# Nanobody variants at a carbonic anhydrase interface

Target, carbonic anhydrase: MEFASAINCMDGRTQEPVINWLKANYGVKYVDMITEAGPIKIISENSDSCIINSIRERLDISIKAHGSKLIAIVGHYDCAKNPESKNVQIKQIRECINIIKEWFEIEIIGLWVNENWQVEKI

Starting nanobody binder, numbered sequentially along the chain: EVQLLESGGGEVQPGGSLRLSCAASGFTLSDYAMHWYRQAPGKQREWVSTIWILGRIKYAESVKGRFTISRDNAKNTLYLQMSSLRAEDTAVYYCARPDDRNPDILVWGQGTLVTVKP

Folding the sequences together gives this model.
Amino acid sequence: MEFASAINCMDGRTQEPVINWLKANYGVKYVDMITEAGPIKIISENSDSCIINSIRERLDISIKAHGSKLIAIVGHYDCAKNPESKNVQIKQIRECINIIKEWFEIEIIGLWVNENWQVEKI
Amino acid sequence: EVQLLESGGGEVQPGGSLRLSCAASGFTLSDYAMHWYRQAPGKQREWVSTIWILGRIKYAESVKGRFTISRDNAKNTLYLQMSSLRAEDTAVYYCARPDDRNPDILVWGQGTLVTVKP
């Protein structure tokens, strides 16, 4: 297992915490960061079909070309485009997992980046 | 509070077997990679084995074929089954997991001593 994918906010404060957590706990060498502004809101609400299709295509590259066996769906504290509480973001993540399961047969996990910029597995 | 408590160490003859346990509390063991390390007297702490969240396992070359890492998620416990023990396996054995704040740093247990004596 050399690669994992992360659907992650573009917020720079979250990138290294998520990458490092996945490397340490899943033993991957690389993380394909698939970023948007507030992606869990976009996916869970089906609010922008062009962005959702782009995410799906980048996931397909990560899975088929890089051999990723894992997708992480990431919510985080203080998200500008998704200013919801932790509990609401967790519900959005679970909905994203249900949606993405229809696209690919793969392990999918949820992650929360808290106010101390630490990663919690959902 | 995160705690890791190793047990099962003791004295054993060359060629013998021991099973070490690491009881985890304050976190769910299956949400982390788990490691065994050991430190022989006067030596640096060395990596022994890792089990990652999805079950991938690796061993140090010096223990491959003799040691088996496993976990019991229902008991929140990590194990190291050691067989064909040799004098060079004498060490304090530690379990560890990645830190939440900085996953490049490990959270350590207190250790359990394994002594292989003739």

All structures here were computed rather than measured, so every effect on binding is a prediction.

## CDR3 and CDR2 contacts

The first design changed binder D100, a CDR3 residue that grazed target Q118 and V119, to threonine (D100T). It was predicted to bind worse, so the starting sequence remained the template for further changes. T100 brushed only Q118, and binder R101 and P103 lost contact with target Q118 and W21, respectively, suggesting that the loop had shifted.

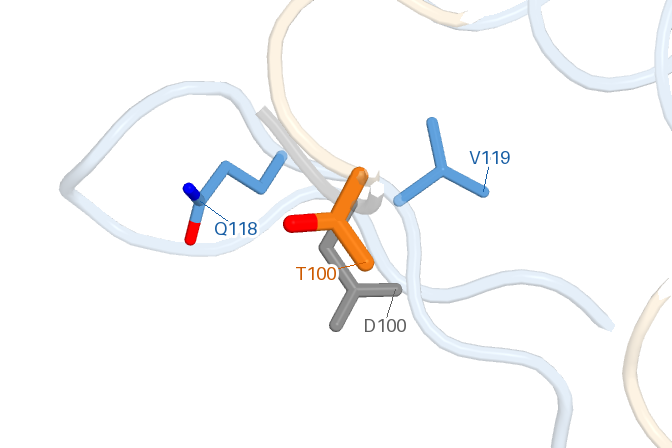
D100T near target Q118 and V119, with the old side chain in gray, the new one in orange and target residues in blue. Throughout, dashed lines are the polar contacts of just the one model drawn; a bond that most other predictions lack is treated as absent in the text.

W52Y replaced a CDR2 tryptophan that lay against target N25, Y26 and G27. The modelled interaction got weaker. The smaller ring kept Y26 and G27 but lost N25, and binder P103 lost target W21. Either loss may have contributed.

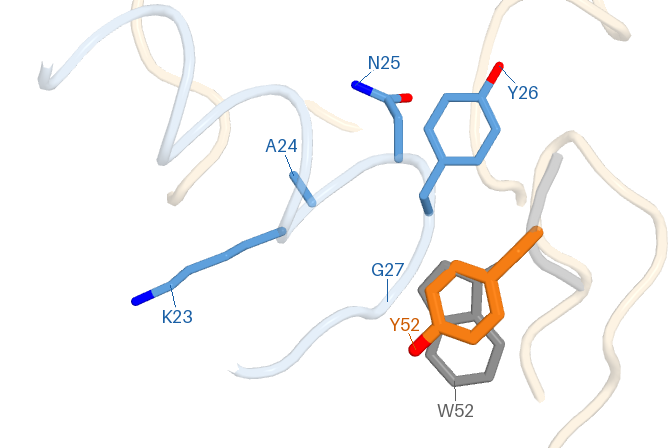
W52Y beside target N25, Y26 and G27.

R56Q+D99S altered binder R56, which hydrogen-bonded to the backbone of target G27, and binder D99, which had no stable target contact. Predicted affinity was higher, and this design became the template. Q56 gave up the hydrogen bond and only skimmed target M1 and Y26, while S99 found no steady partner. The contacts did not explain the gain, and neither change could be credited alone.

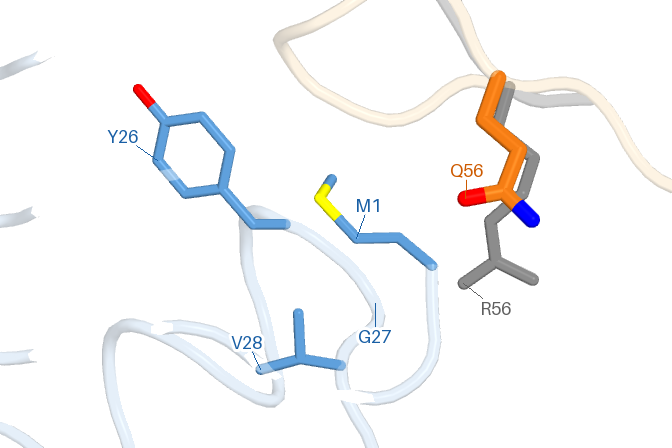
R56Q near target M1, Y26 and G27.

L54F put an aromatic ring in place of the CDR2 leucine that rested on target M1, Y26 and E107. The design was expected to be a far weaker binder than the template. F54 kept those partners and also reached target L70, so lost contacts were not the cause. The rigid, bulkier ring may have fitted poorly.

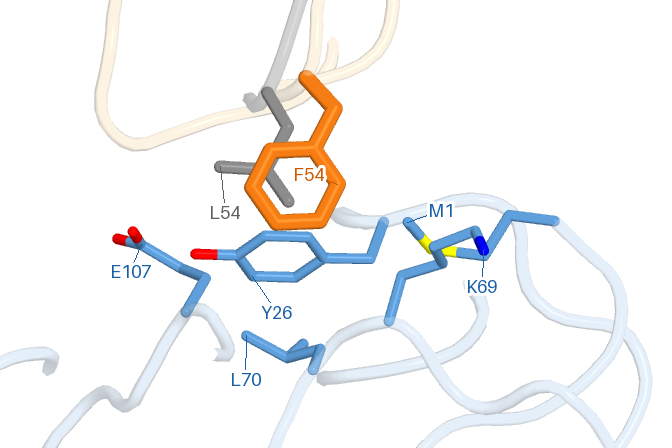
L54F among target M1, Y26, L70 and E107.

Binder I53 touched target N25 and Y26 and made a backbone-to-backbone hydrogen bond with N25. With I53W, predicted affinity was much lower. The nanobody could not be placed reliably on the target, possibly because tryptophan was too large for a site where the two backbones met.

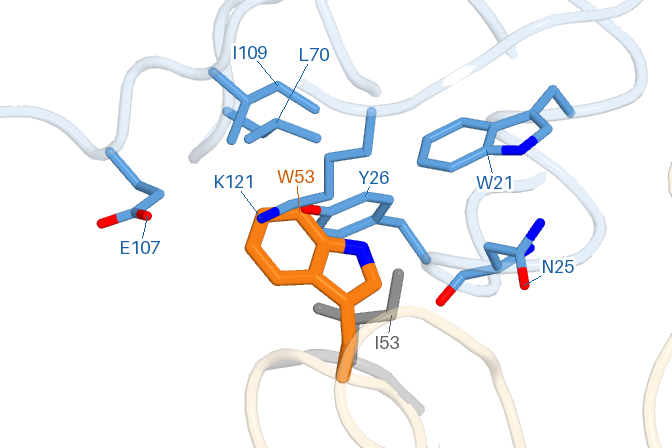
I53W laid onto the earlier design's pose, near target W21, N25 and Y26.

D100K+P103A changed two CDR3 residues: D100, in faint contact with target Q118, and P103, which sat against target helix residues N20 and W21. Together they were predicted to be harmful. K100 made fuller contact with Q118, but A103 retained only N20. Losing the proline's rigidity and its W21 contact was a plausible cost, although the changes were not separated.

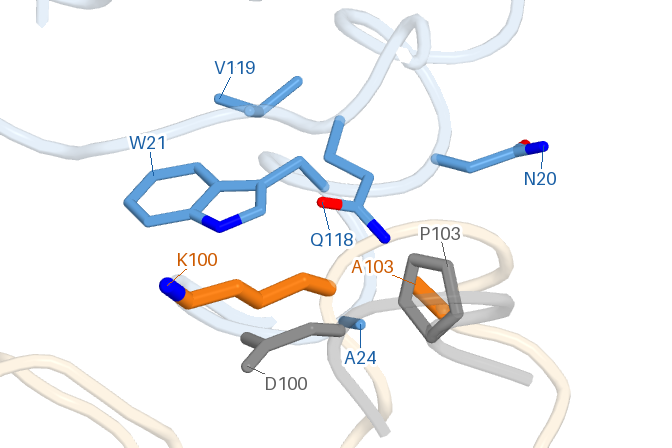
D100K+P103A with target N20, W21 and Q118.

## CDR1 and CDR2 around target N25 and Y26

I53A shortened the binder side chain that lay against target N25 and Y26. The modelled interaction got stronger, and the change joined the template. A53 kept the backbone hydrogen bond to N25 and the Y26 contact. It no longer packed against N25, but binder Y32 now did. Taken with I53W, this suggested that a small side chain let the neighbouring loops settle onto the target helix.

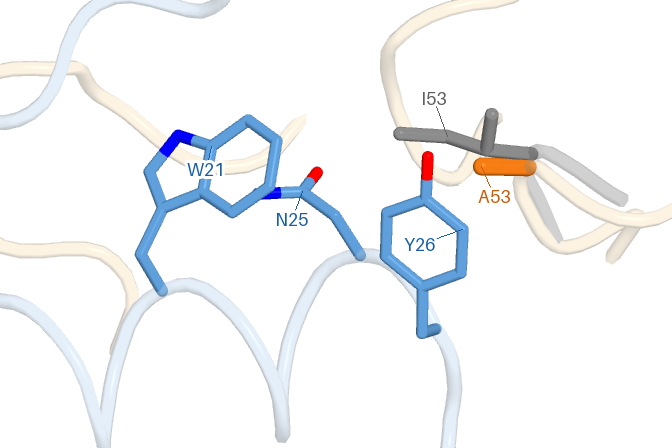
I53A beside target W21, N25 and Y26.

W52V exchanged the binder ring spanning target N25, Y26 and G27 for a short, branched side chain. This design was predicted to bind worse. V52 reached only Y26, and a contact gained between binder R101 and target Q118 apparently did not make up for the lost coverage.

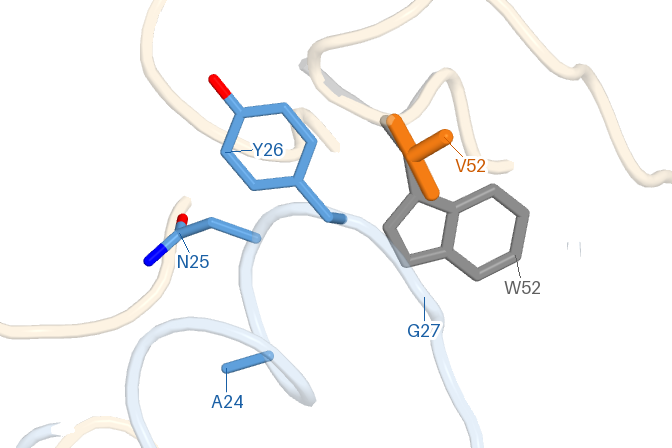
W52V with target A24 through G27.

W52Y was tried on the updated template, where binder W52 still covered target N25, Y26 and G27. Predicted affinity was about the same, and the template was retained. Tyrosine lost N25 but, unlike valine, held G27, so a smaller aromatic ring seemed sufficient in this background.

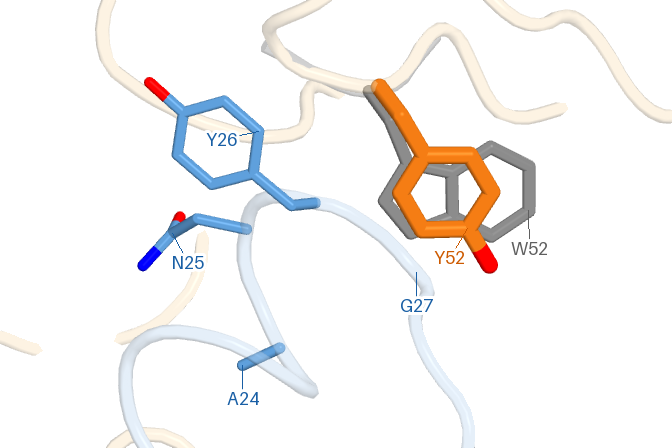
W52Y next to target A24 through G27.

A33L+W52V paired valine at binder position 52, in place of the ring over target N25 to G27, with leucine in CDR1. There, A33 had nestled against target N25 and hydrogen-bonded to it through the backbone. The design was predicted to bind far worse, and no dependable binding arrangement emerged. Because W52V alone had cost less, crowding by leucine probably added to the damage.

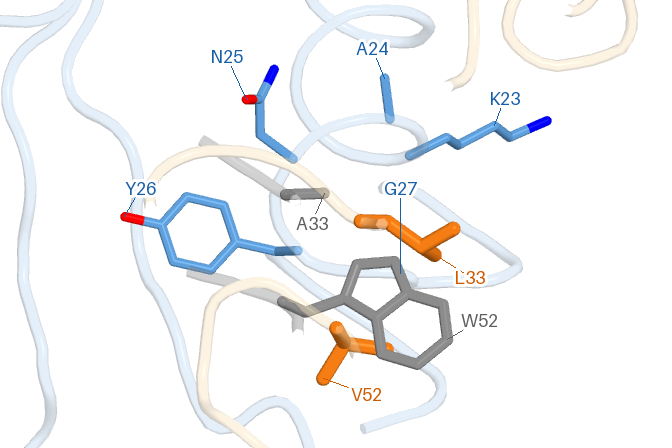
A33L+W52V near target K23 through G27.

A33N changed only that binder alanine, with its close contact and backbone bond to target N25. The modelled interaction got much weaker, and the binder's placement was again uncertain. Polar asparagine and nonpolar leucine are both larger than alanine, which pointed to a shortage of space.

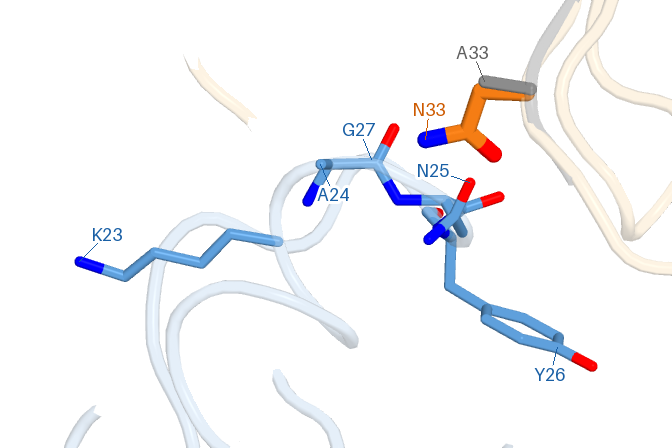
A33N laid onto the earlier design's pose, near target K23 through G27.

L54F was tested again, now beside binder A53, replacing the leucine that contacted target M1, Y26 and E107. Predicted affinity was lower. The ring preserved those contacts and added target K69, again suggesting that shape mattered more here than extra reach.

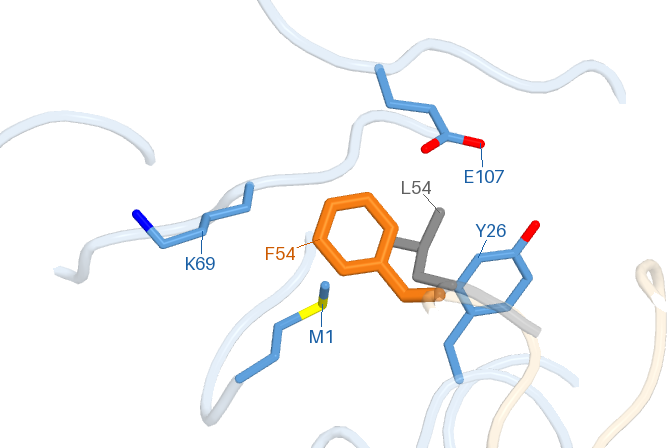
L54F among target M1, Y26, K69 and E107.

## The CDR3 flank and the CDR2 tip

D104L replaced a CDR3 aspartate that had no lasting contact with the target. The design was expected to be a stronger binder and became the template. L104 lay against target N20, next to binder P103. Trading an unengaged charge for a nonpolar side chain probably extended the surface buried along the target helix.

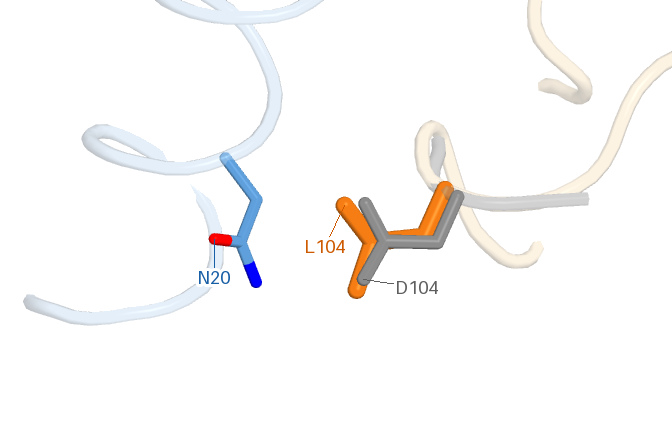
D104L beside target N20.

On this template, W52Y once more replaced the binder tryptophan lying over target N25, Y26 and G27. The change was predicted to be harmless but brought no clear gain and was not kept. Y52 held Y26 and G27. Binder P103 had lost target W21 only in the first W52Y design, which might explain why tyrosine was costly only there.

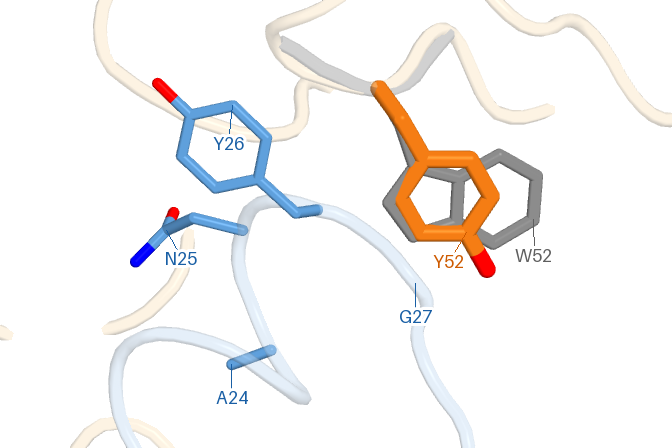
W52Y alongside target A24 through G27.

A53G+L54D altered adjacent binder residues: A53, which touched target Y26 and bonded to the N25 backbone, and L54, which met target M1, Y26 and E107. The pair was predicted to bind worse. The backbone bond survived, but G53 lost Y26, D54 lost E107, and binder Y32 lost target W21. Glycine may have loosened the loop, or E107 may have repelled the aspartate; neither effect was isolated.

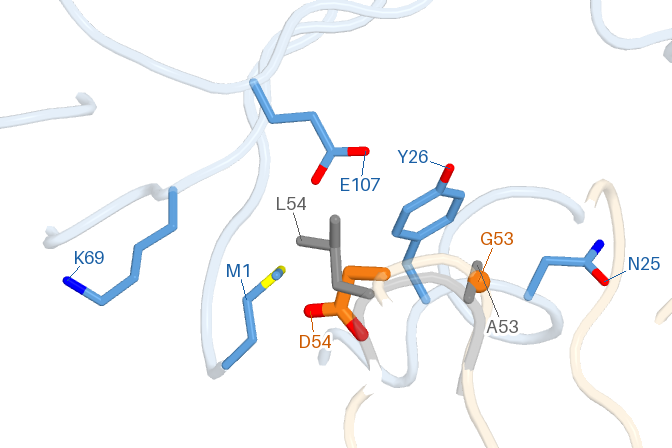
A53G+L54D with target M1, N25, Y26 and E107.

L54Y introduced a hydroxyl-bearing ring where the binder leucine met target M1, Y26 and E107. The modelled interaction got weaker. Y54 kept M1 and Y26 but lost E107. As with phenylalanine, an aromatic side chain seemed a poorer match for this site than leucine.

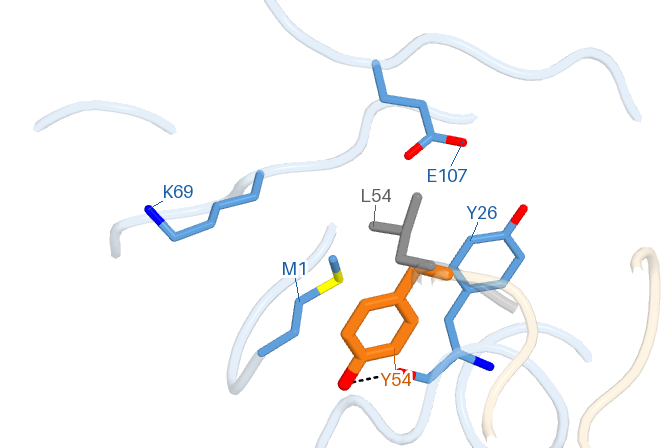
L54Y among target M1, Y26, K69 and E107.

R101M removed the charge from a CDR3 residue that only brushed target Q118. Predicted affinity was essentially unchanged, and R101 stayed in the template. Methionine made the same marginal contact, suggesting that the charge contributed little.

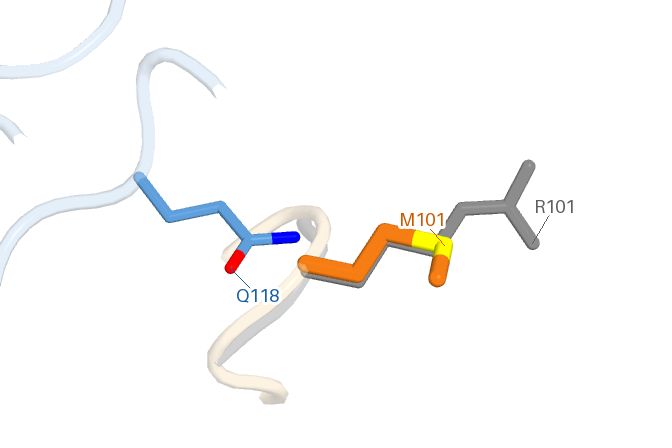
R101M near target Q118.

## CDR1 and target K121

D31A removed the binder carboxylate that rested against target K121 and formed a salt bridge with it. The change was predicted to be harmful. A31 only grazed target W21, N25, Y26 and K121, although binder R101 gained contact with target Q118. Alanine was probably too short to engage the lysine.

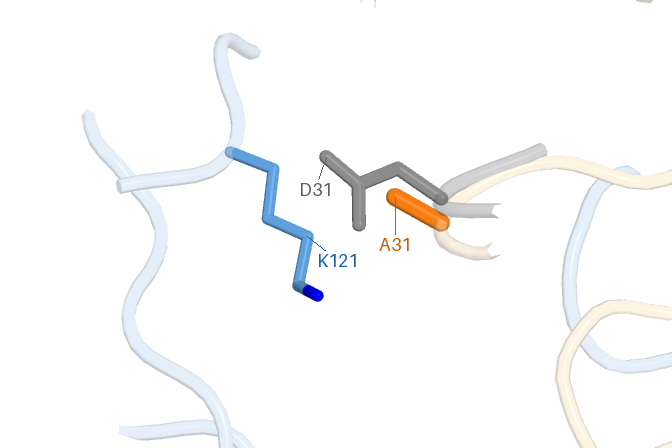
D31A beside target K121.

D31Y replaced the same binder aspartate, the salt-bridge partner of target K121, with an aromatic residue. This design was predicted to bind about as well as the template, which kept D31. Y31 lost the salt bridge but still lay against K121. Given the alanine result, ring contact with the lysine apparently could stand in for charge pairing.

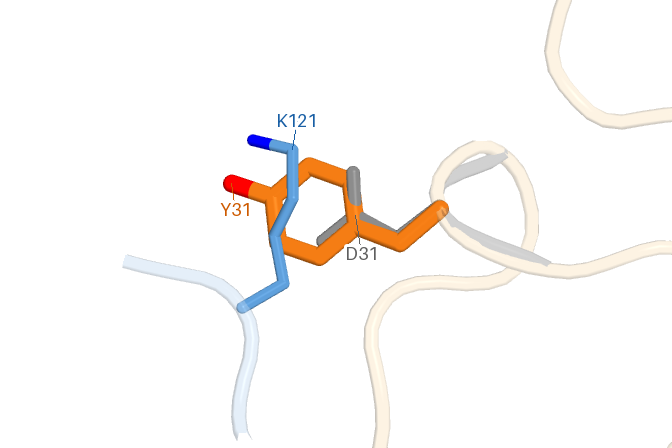
D31Y beside target K121.

## The assembled interface

The best design carried I53A+R56Q+D99S+D104L and was predicted to bind far better than the starting nanobody, with a confidently modelled interface.

Its sequence: EVQLLESGGGEVQPGGSLRLSCAASGFTLSDYAMHWYRQAPGKQREWVSTIWALGQIKYAESVKGRFTISRDNAKNTLYLQMSSLRAEDTAVYYCARPSDRNPLILVWGQGTLVTVKP

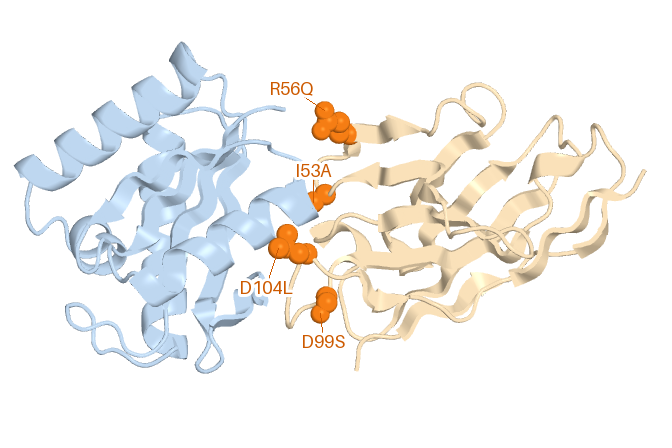
The whole final complex, with the target in pale blue, the binder in pale orange and the side chains changed by I53A+R56Q+D99S+D104L as orange spheres.

The predictions favored a binder that closed tightly around the end of the target helix at N25 and Y26. Binder positions 33 and 53 made backbone hydrogen bonds to N25 and did best as alanine, with binder Y32 alongside on target W21 and N25. Position 52 called for an aromatic ring across target Y26 and G27, with tryptophan more dependable than tyrosine. Position 54 did best as leucine against target M1, Y26 and E107.

Around this core, the models favored a residue at binder position 31 that could engage target K121, either aspartate or tyrosine. In CDR3, P98 rested on target A24, P103 on N20 and W21, and the preferred leucine at 104 on N20. Binder Q56 and S99 were supported only as a pair, and position 101 did not need its charge.

The predictions argued most strongly against enlarging binder position 33, placing tryptophan at 53 or placing phenylalanine at 54. They also disfavored tyrosine at 54, valine at 52, alanine at 31, threonine at 100, and the combinations D100K+P103A and A53G+L54D.